The surface in question is a patch of strands and loops on the bacterial UPF0251 protein Ana3638_07115, and the binder meant to cover it is a 113-residue nanobody. Every structure and outcome here is a prediction, with no measured affinity behind it.

Target sequence: MPRSAKCRKVCAEFDHKVFTPEDNRLGYIVLSVDELEALRLCDLEDLEQEDAAKKMGISRGTFQRILYSGRHKTVEALCDGKGILVQGGNYEITERDCHCDFGCKRCKKQP

Starting nanobody: QVQLQESGGGLVQAGGSLRLSCAASGNSVEDLDMGWYRQAPGKEREFVAAILLDGDTNYADSVKGRFTISRDNAKNTVYLQMNSLKPEDTAVYYCASLVDNYWGQGTQVTVSS

Predicted structure:
């Protein structure tokens, strides 16, 4: 079991995993589930990075690396007309932990 | 190098069914995110269904509940079961590996009303 990447807690279920532009001949960018969760917490739910990192159970430094990778991939897909495939990553689903003190707007369970 | 060969297309009446096959060579389908796409005349190629490495499946809204993607690792083949076919399903159907961007040559499906 590798210890180089901590298992990231993800409290949202991402049901839509394949995003395809009108012309999908340029292939897909793989966006990992933990990258999408970082984007969701910081860029959709507007949490500060420190709070988002705590919710994911990782250090702020680790969170920032995941966030910046996710941002780069998302923008690359949009700018280059590539699809996005949501797949992989080192994570676990923590629906019971979605009752959090951070005011997350899209947690599947209410406090 | 991965080569993909589609088969099973043809003419079918509305409400009918077809099963498309995509035989792969050069790599195992269990190691690839695989999908089906279709292109109707004068339209852009569009996503139909995908089966991912973990076995999870994804469908375009227009085919949910009617189409089923599956794979048989022993035969190194991906299938698309198409039920309750409609004239708007008429298109050339392509098998593809999503991340690696390999494509088959396509098989024609024509649904008559």
């Amino acid at each position: 079991m590798p210890r180089s990447a901590k298992c990231r807690k993800v409290c949202a279920e991402f049901d839509h995993k394949v995003f395809t532009p009108e012309d999908n001949r340029l292939g897909y960018i793989v966006l990992s589930v933990d990258e999408l969760e970082a984007l969701r917490l910081c860029d959709l739910e507007d949490l500060e990075q420190e709070d988002a990192a705590k919710k994911m159970g990782i250090s702020r430094g680790t969170f920032q690396r995941i966030l910046y990778s996710g941002r780069h991939k998302t923008v690359e897909a949009l700018c280059d007309g590539k699809g996005i495939l949501v797949q992989g990553g080192n994570y676990e689903i923590t629906e019971r932990d979605c009752h959090c003190d951070f005011g997350c707007k899209r947690c599947k369970k209410q406090p | 190098q991965v080569q993909l060969q589609e088969s099973g297309g043809g003419l079918v009446q509305a409400g009918g069914s077809l099963r498309l096959s995509c035989a792969a060579s050069g790599n195992s389908v269990e190691d690839l995110d695989m999908g089906w796409y279709r292109q109707a005349p004068g339209k852009e190629r569009e996503f139909v269904a995908a089966i991912l490495l973990d076995g999870d499946t994804n469908y375009a809204d227009s085919v949910k509940g009617r189409f089923t993607i599956s794979r048989d690792n022993a035969k190194n083949t991906v299938y698309l079961q198409m039920n309750s076919l409609k004239p708007e399903d008429t298109a050339v159907y392509y098998c593809a590996s999503l991340v690696d961007n390999y494509w088959g040559q396509g098989t024609q499906v024509t649904v008559s009303s």

Numbering runs sequentially along each chain, without an antibody scheme. Substitutions are always in the nanobody, usually in its binding loops, CDR1 to CDR3. Each mutant is built on and compared with the working design, the best so far. The starting design has no reliably modelled position on the target, so its contacts are unknown.

## Mutant 1

What follows from changing aspartate 56 to glutamate in CDR2 and leucine 98 to valine in CDR3?

Predicted affinity decreases. The placement stays uncertain, so contacts cannot explain why.

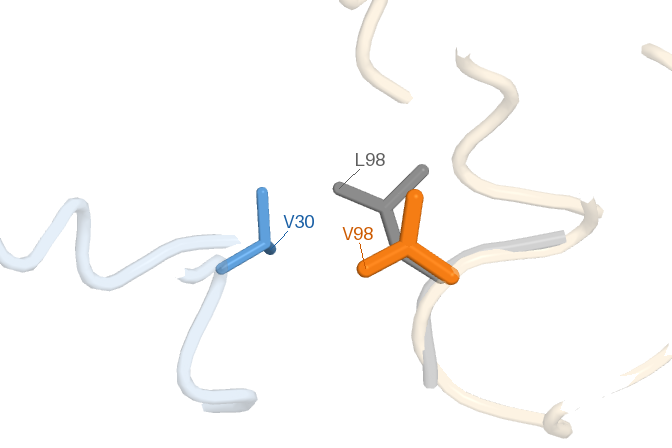
Leucine 98 to valine near target Val30, with the old binder laid onto the new pose; old side chains are gray, new ones orange and target residues blue. The close-ups each come from a single predicted structure, whose polar contacts are dashed; the text counts only contacts that most of the models share.

## Mutant 2

How does the nanobody fare with aspartate 33 to lysine in CDR1 and asparagine 58 to histidine in CDR2?

It is inferior by the score. One charge is reversed and a ring added, but without a dependable pose neither can be blamed.

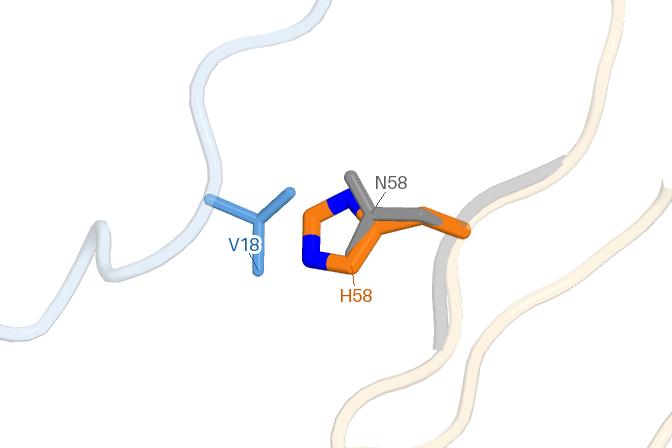
Asparagine 58 to histidine near target Val18, with the old binder laid onto the new pose.

## Mutant 3

What does leucine 52 to tyrosine, in CDR2, do alone?

The larger, aromatic side chain is predicted to weaken binding. No trustworthy interface emerges to show why.

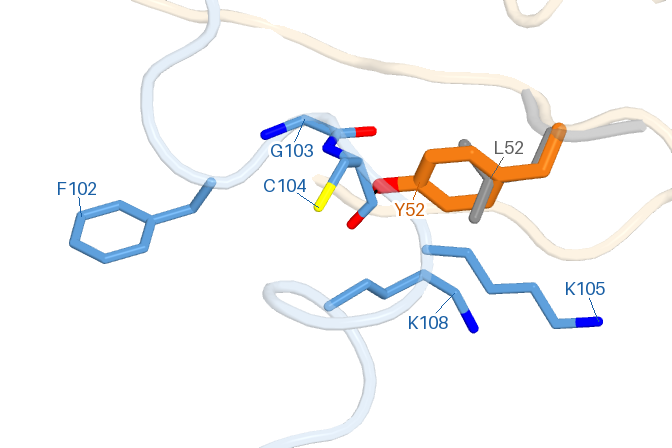
Leucine 52 to tyrosine near target Phe102, Cys104 and Lys105, with the old binder laid onto the new pose.

## Mutant 4

And leucine 52 to threonine, together with leucine 98 to methionine?

This mutant is less likely to bind, by the model. Its pose is unresolved, and the two effects cannot be separated here.

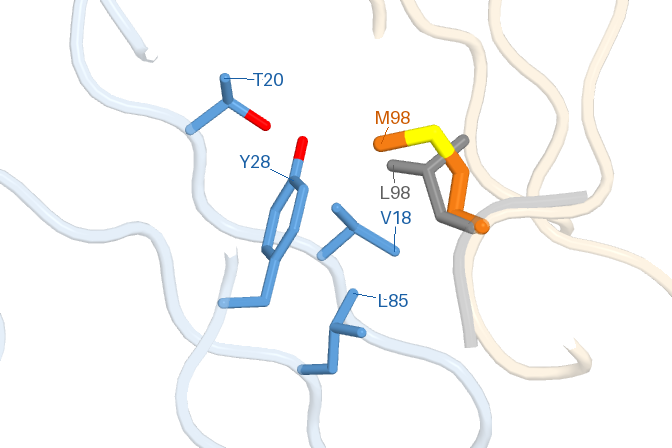
Leucine 98 to methionine near target Val18, Thr20, Tyr28 and Leu85, with the old binder laid onto the new pose.

## Mutant 5

What if leucine 53 to methionine, in CDR2, accompanies leucine 98 to valine?

Predicted affinity falls, again with no settled pose to interpret. The starting sequence remains the working design.

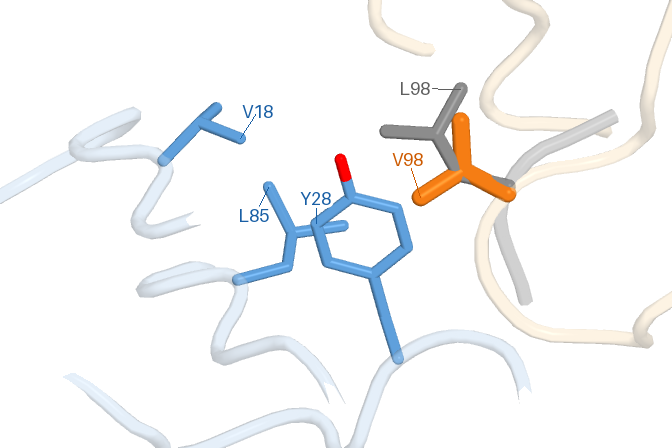
Leucine 98 to valine near target Val18, Tyr28 and Leu85.

## Mutant 6

What comes of leucine 98 to methionine by itself?

Predicted affinity increases, and this becomes the working design. A credible pose appears, with Met98 lying against target Tyr28 and Leu85 and forming a backbone-to-backbone hydrogen bond with Tyr28. Its flexible, unbranched side chain probably fits this hydrophobic spot better than leucine. The result also implicates Thr52 in the decline of mutant 4.

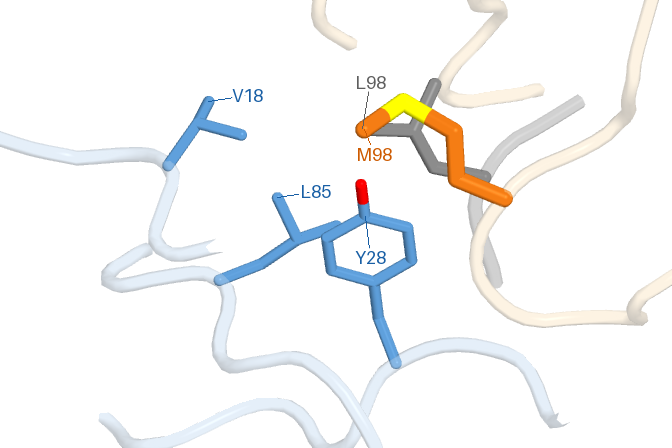
Leucine 98 to methionine beside target Val18, Tyr28 and Leu85.

## Mutant 7

Asn58 rests against target Val18, and Met98 against Tyr28 and Leu85. What happens with asparagine 58 to leucine and methionine 98 to lysine?

Predicted affinity falls sharply, and the pose becomes unreliable. A charge in methionine's hydrophobic spot is a plausible cause, though Leu58 may contribute.

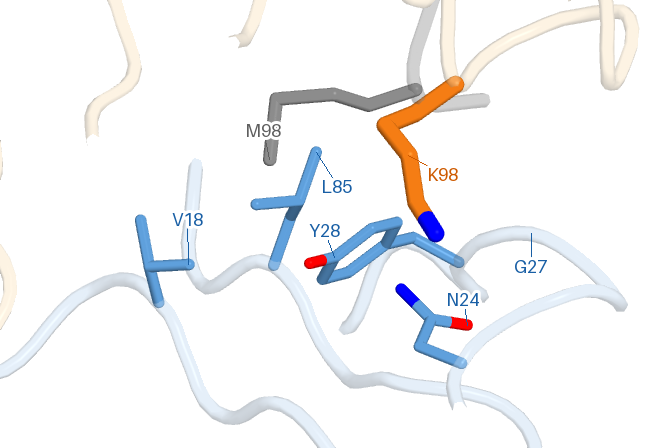
Methionine 98 to lysine near target Val18, Tyr28 and Leu85, with the mutant laid onto the earlier pose.

## Mutant 8

Leu53 grazes target Gln87, while Asn101 in CDR3 contacts target Leu26 and Gly27 and hydrogen-bonds to the backbone of Arg25 and Gly27. What do leucine 53 to lysine and asparagine 101 to serine bring?

The pair is predicted to strengthen binding greatly, and both are carried forward. Lys53 still only grazes Gln87, and Ser101 keeps the Leu26 contact and the Gly27 bond. In the framework, Tyr37 trades packing against target Tyr28 for Asn24 and Leu26, and Arg45 gains a backbone hydrogen bond to Asn24. Leu52 leaves target Lys17. The smaller serine may let this target loop settle against the framework, but neither substitution is tested alone.

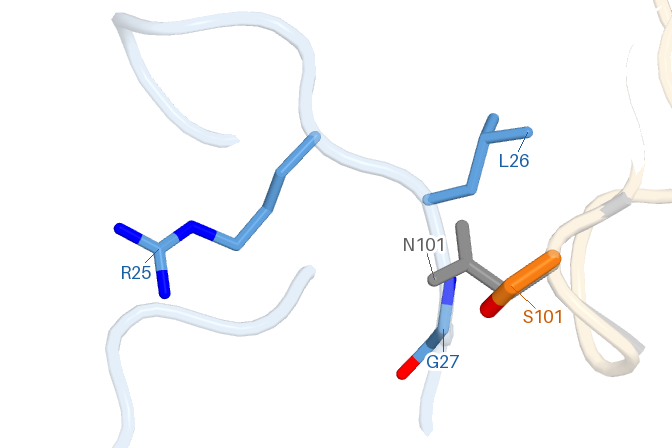
Asparagine 101 to serine beside target Arg25, Leu26 and Gly27.

## Mutant 9

Asp54 in CDR2 lightly touches target Gln87 and Gly88. How does aspartate 54 to asparagine compare?

It is far inferior by the score, and the model can no longer place the nanobody reliably. The shape hardly changes, which suggests that the carboxylate matters, although such faint contacts do not show how.

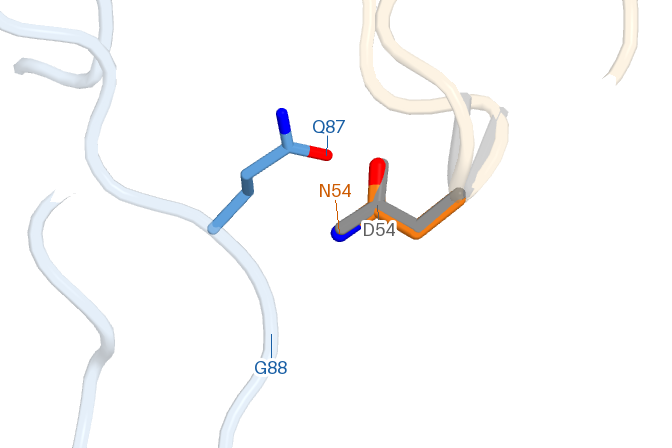
Aspartate 54 to asparagine near target Gln87 and Gly88, with the mutant laid onto the earlier pose.

## Mutant 10

Val29 in CDR1 has no lasting target contact, and Lys53 brushes target Gln87. What results from valine 29 to leucine with lysine 53 to tryptophan?

Binding becomes much less likely, by the model, and the pose is in doubt. The bulky tryptophan might crowd the interface edge, or Leu29 might reshape CDR1.

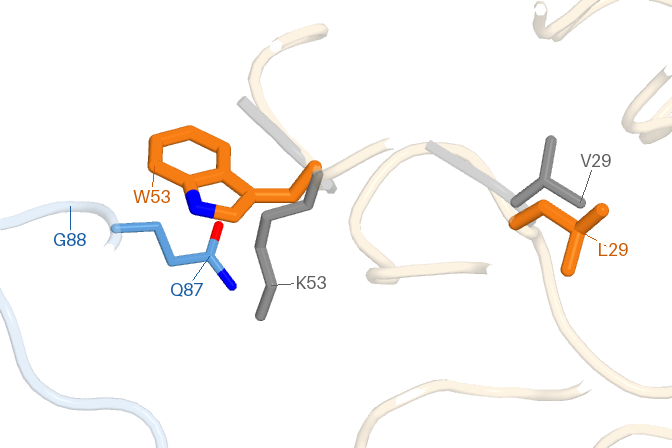
Lysine 53 to tryptophan and valine 29 to leucine, with target Gln87 and Gly88 and the mutant laid onto the earlier pose.

## Mutant 11

Asn58 meets target Val18, and Tyr102 in CDR3 skims target Leu26. What is the effect of asparagine 58 to serine plus tyrosine 102 to methionine?

Predicted affinity decreases. Ser58 still reaches Val18, but Met102 makes no consistent contact. These small differences do not clearly explain the decline.

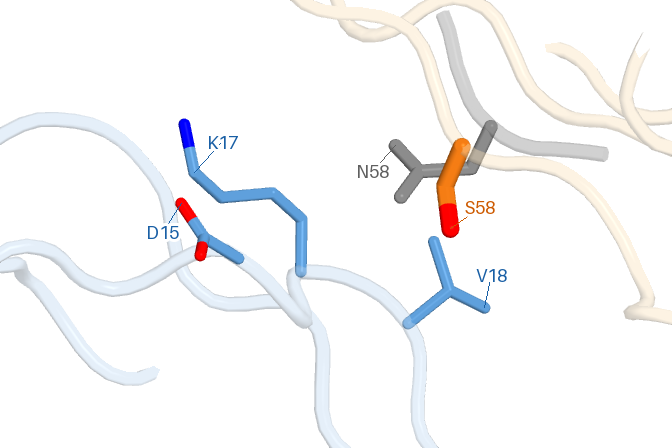
Asparagine 58 to serine beside target Asp15, Lys17 and Val18.

## Mutant 12

Asp33 lies against target Leu85 and hydrogen-bonds to Gln87, while Asp56 contacts target Lys17 and forms a salt bridge with it. What about aspartate 33 to leucine and aspartate 56 to glutamate?

Predicted affinity falls steeply. Glu56 preserves the salt bridge, and Leu33 keeps the Leu85 contact but no longer engages Gln87. Leu52 shifts from target Leu85 to Lys17, and Lys53 gains a backbone hydrogen bond to Gln87. A purely hydrophobic residue may suit the polar Gln87 poorly, though Glu56 could share the blame.

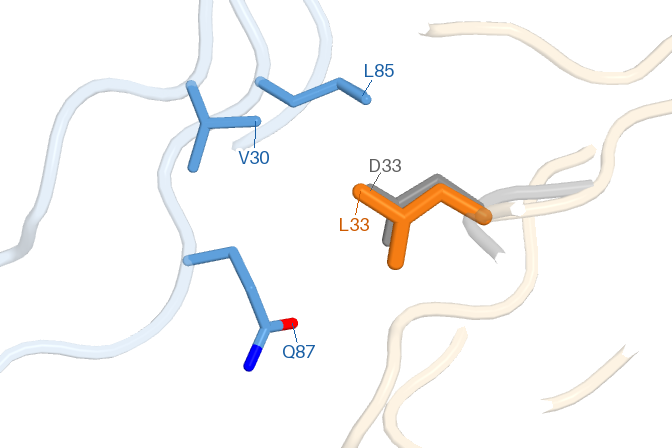
Aspartate 33 to leucine beside target Val30, Leu85 and Gln87.

## Mutant 13

Ser101 contacts target Leu26 and bonds to the Gly27 backbone, and Tyr102 just reaches Leu26. Where do serine 101 to arginine and tyrosine 102 to leucine lead?

They are predicted to weaken binding greatly. Leu102 still skims Leu26. Arg101 touches Leu26 and Gly27 but loses the hydrogen bond and sits near the like-charged target Lys82. Framework Arg45 and Phe47 lose their backbone bonds to target Asn24, Glu44 approaches target Asp23, and Leu52 leaves Leu85. Bulk and charge repulsion may be unseating the nanobody.

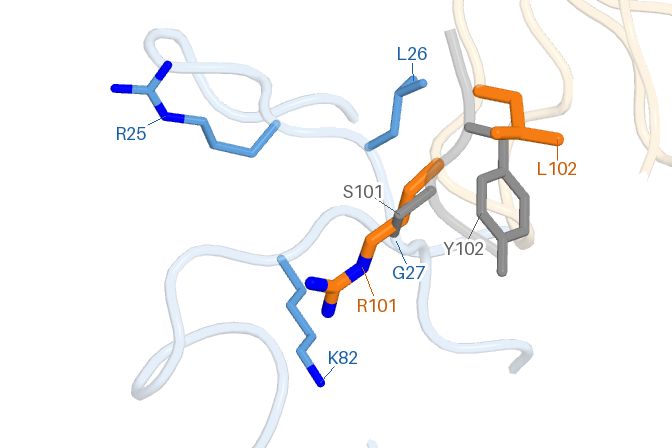
Serine 101 to arginine and tyrosine 102 to leucine, with target Arg25, Leu26, Gly27 and Lys82.

## Mutant 14

Asp33 touches target Leu85 and bonds to Gln87, and Asp56 pairs with target Lys17. How do aspartate 33 to glutamine and aspartate 56 to serine perform?

This mutant is superior by the score and becomes the working design. Gln33 loses the hydrogen bond but spans target Val30, Leu85 and Gln87, while Ser56 touches Lys17 without a salt bridge. Asp54 now nestles against Gln87 and makes a backbone hydrogen bond to it, and Val99 meets target Tyr28. Broader packing seems to outweigh the lost polar interactions, though the credit cannot be divided.

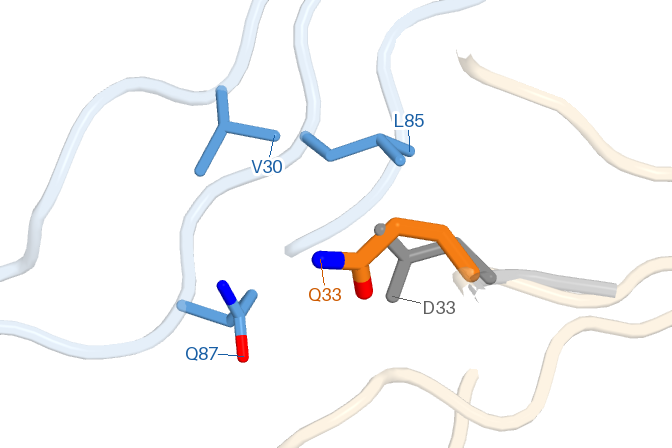
Aspartate 33 to glutamine beside target Val30, Leu85 and Gln87.

## Mutant 15

Lys53 brushes target Gln87, and Asp54 rests on it, with hydrogen bonds to Gln87 and the Gly88 backbone. What happens with lysine 53 to glutamate and aspartate 54 to leucine?

Predicted affinity decreases markedly, and no dependable pose remains. Leucine's side chain cannot hydrogen-bond, and mutant 9 already suggests that the carboxylate matters. The charge reversal at 53 may add to the cost.

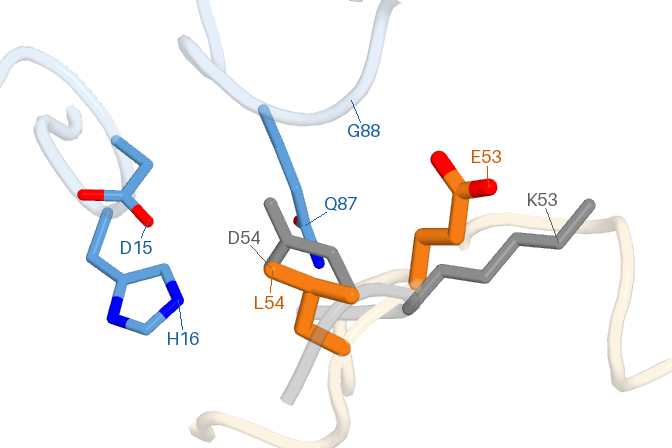
Aspartate 54 to leucine and lysine 53 to glutamate, with target Asp15, His16, Gln87 and Gly88.

## Mutant 16

Asn58 sits against target Val18. What does asparagine 58 to isoleucine do?

The mutant is far less likely to bind, by the model, and its placement is uncertain. Despite the hydrophobic partner, this position may need polarity or lack room for a branched hydrocarbon. Leu58 may therefore have mattered in mutant 7.

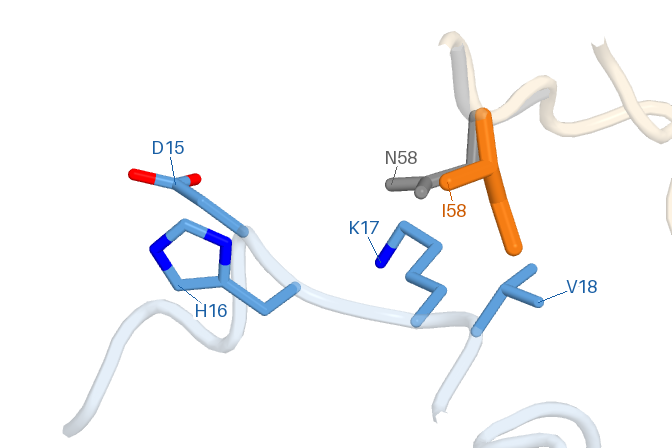
Asparagine 58 to isoleucine near target Asp15, His16, Lys17 and Val18, with the mutant laid onto the earlier pose.

## Mutant 17

Leu52 now contacts target Leu85 and Gln87. How does leucine 52 to tyrosine fare in this setting?

Predicted affinity falls a long way, and the pose loses its definition. The ring is probably too large for the space against this strand.

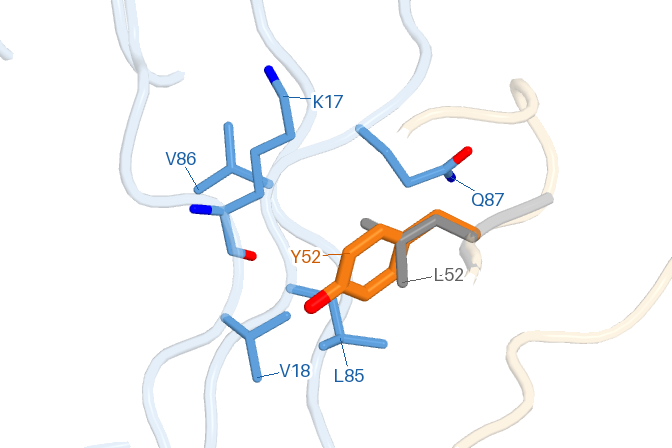
Leucine 52 to tyrosine near target Lys17, Val18, Leu85 and Gln87, with the mutant laid onto the earlier pose.

## Mutant 18

Asp54 bonds to target Gln87 and Gly88, while Ser101 contacts target Leu26 and bonds to Gly27. What follows from aspartate 54 to glutamate and serine 101 to glycine?

The pair is predicted to weaken binding. Glu54 retains the Gln87 contact and Gly88 bond but loses the backbone bond to Gln87. Gly101, lacking a hydroxyl, only grazes Leu26 and Gly27. Either loss could account for the result.

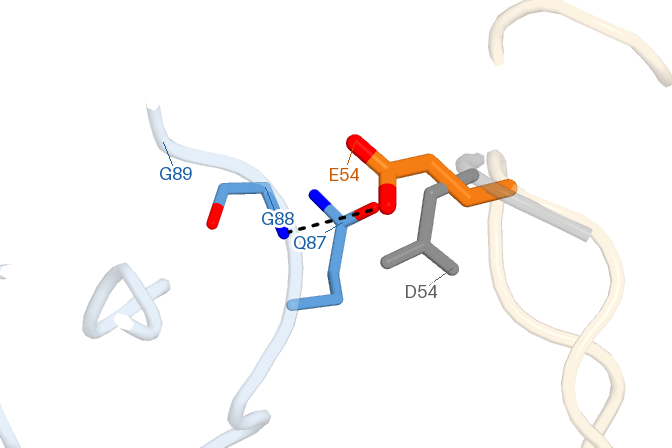
Aspartate 54 to glutamate beside target Gln87, Gly88 and Gly89.

## What the predictions favor

Mutant 14 is the best design overall, far superior to the start by the score and with a confidently modelled interface. It carries Gln33, Lys53, Ser56, Met98 and Ser101.

Final nanobody: QVQLQESGGGLVQAGGSLRLSCAASGNSVEDLQMGWYRQAPGKEREFVAAILKDGSTNYADSVKGRFTISRDNAKNTVYLQMNSLKPEDTAVYYCASMVDSYWGQGTQVTVSS

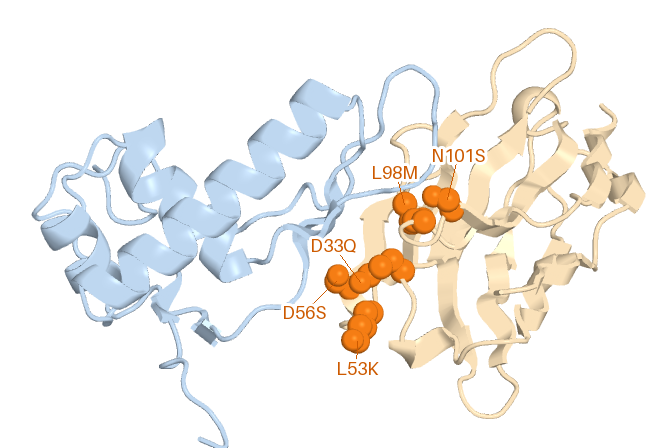
The final complex, with the target pale blue, the binder pale orange and side chains that differ from the start as orange spheres.

The predictions favor a flexible hydrophobic methionine at nanobody position 98, against target Tyr28 and Leu85, with its backbone bonded to Gly27 and Tyr28. They favor a small hydrogen-bonding residue at 101, beside target Leu26 and Gly27. Framework Tyr37, Arg45, Phe47 and Trp103, none of them varied, help hold the target loop from Asn24 to Tyr28.

Along target Val30, Leu85, Gln87 and Gly88, the preferred nanobody residues are a long neutral glutamine at 33, leucine at 52 and aspartate at 54. Small polar residues at 56 and 58 cover target Lys17 and Val18, where the salt bridge appears dispensable. Lys53 and Ser56 are supported only as members of pairs.

The predictions argue most directly against tyrosine at 52, isoleucine at 58 and removing the carboxylate at 54. Paired substitutions also caution against lysine at 98, leucine at 33, tryptophan or glutamate at 53, and a long positive side chain at 101, near target Lys82.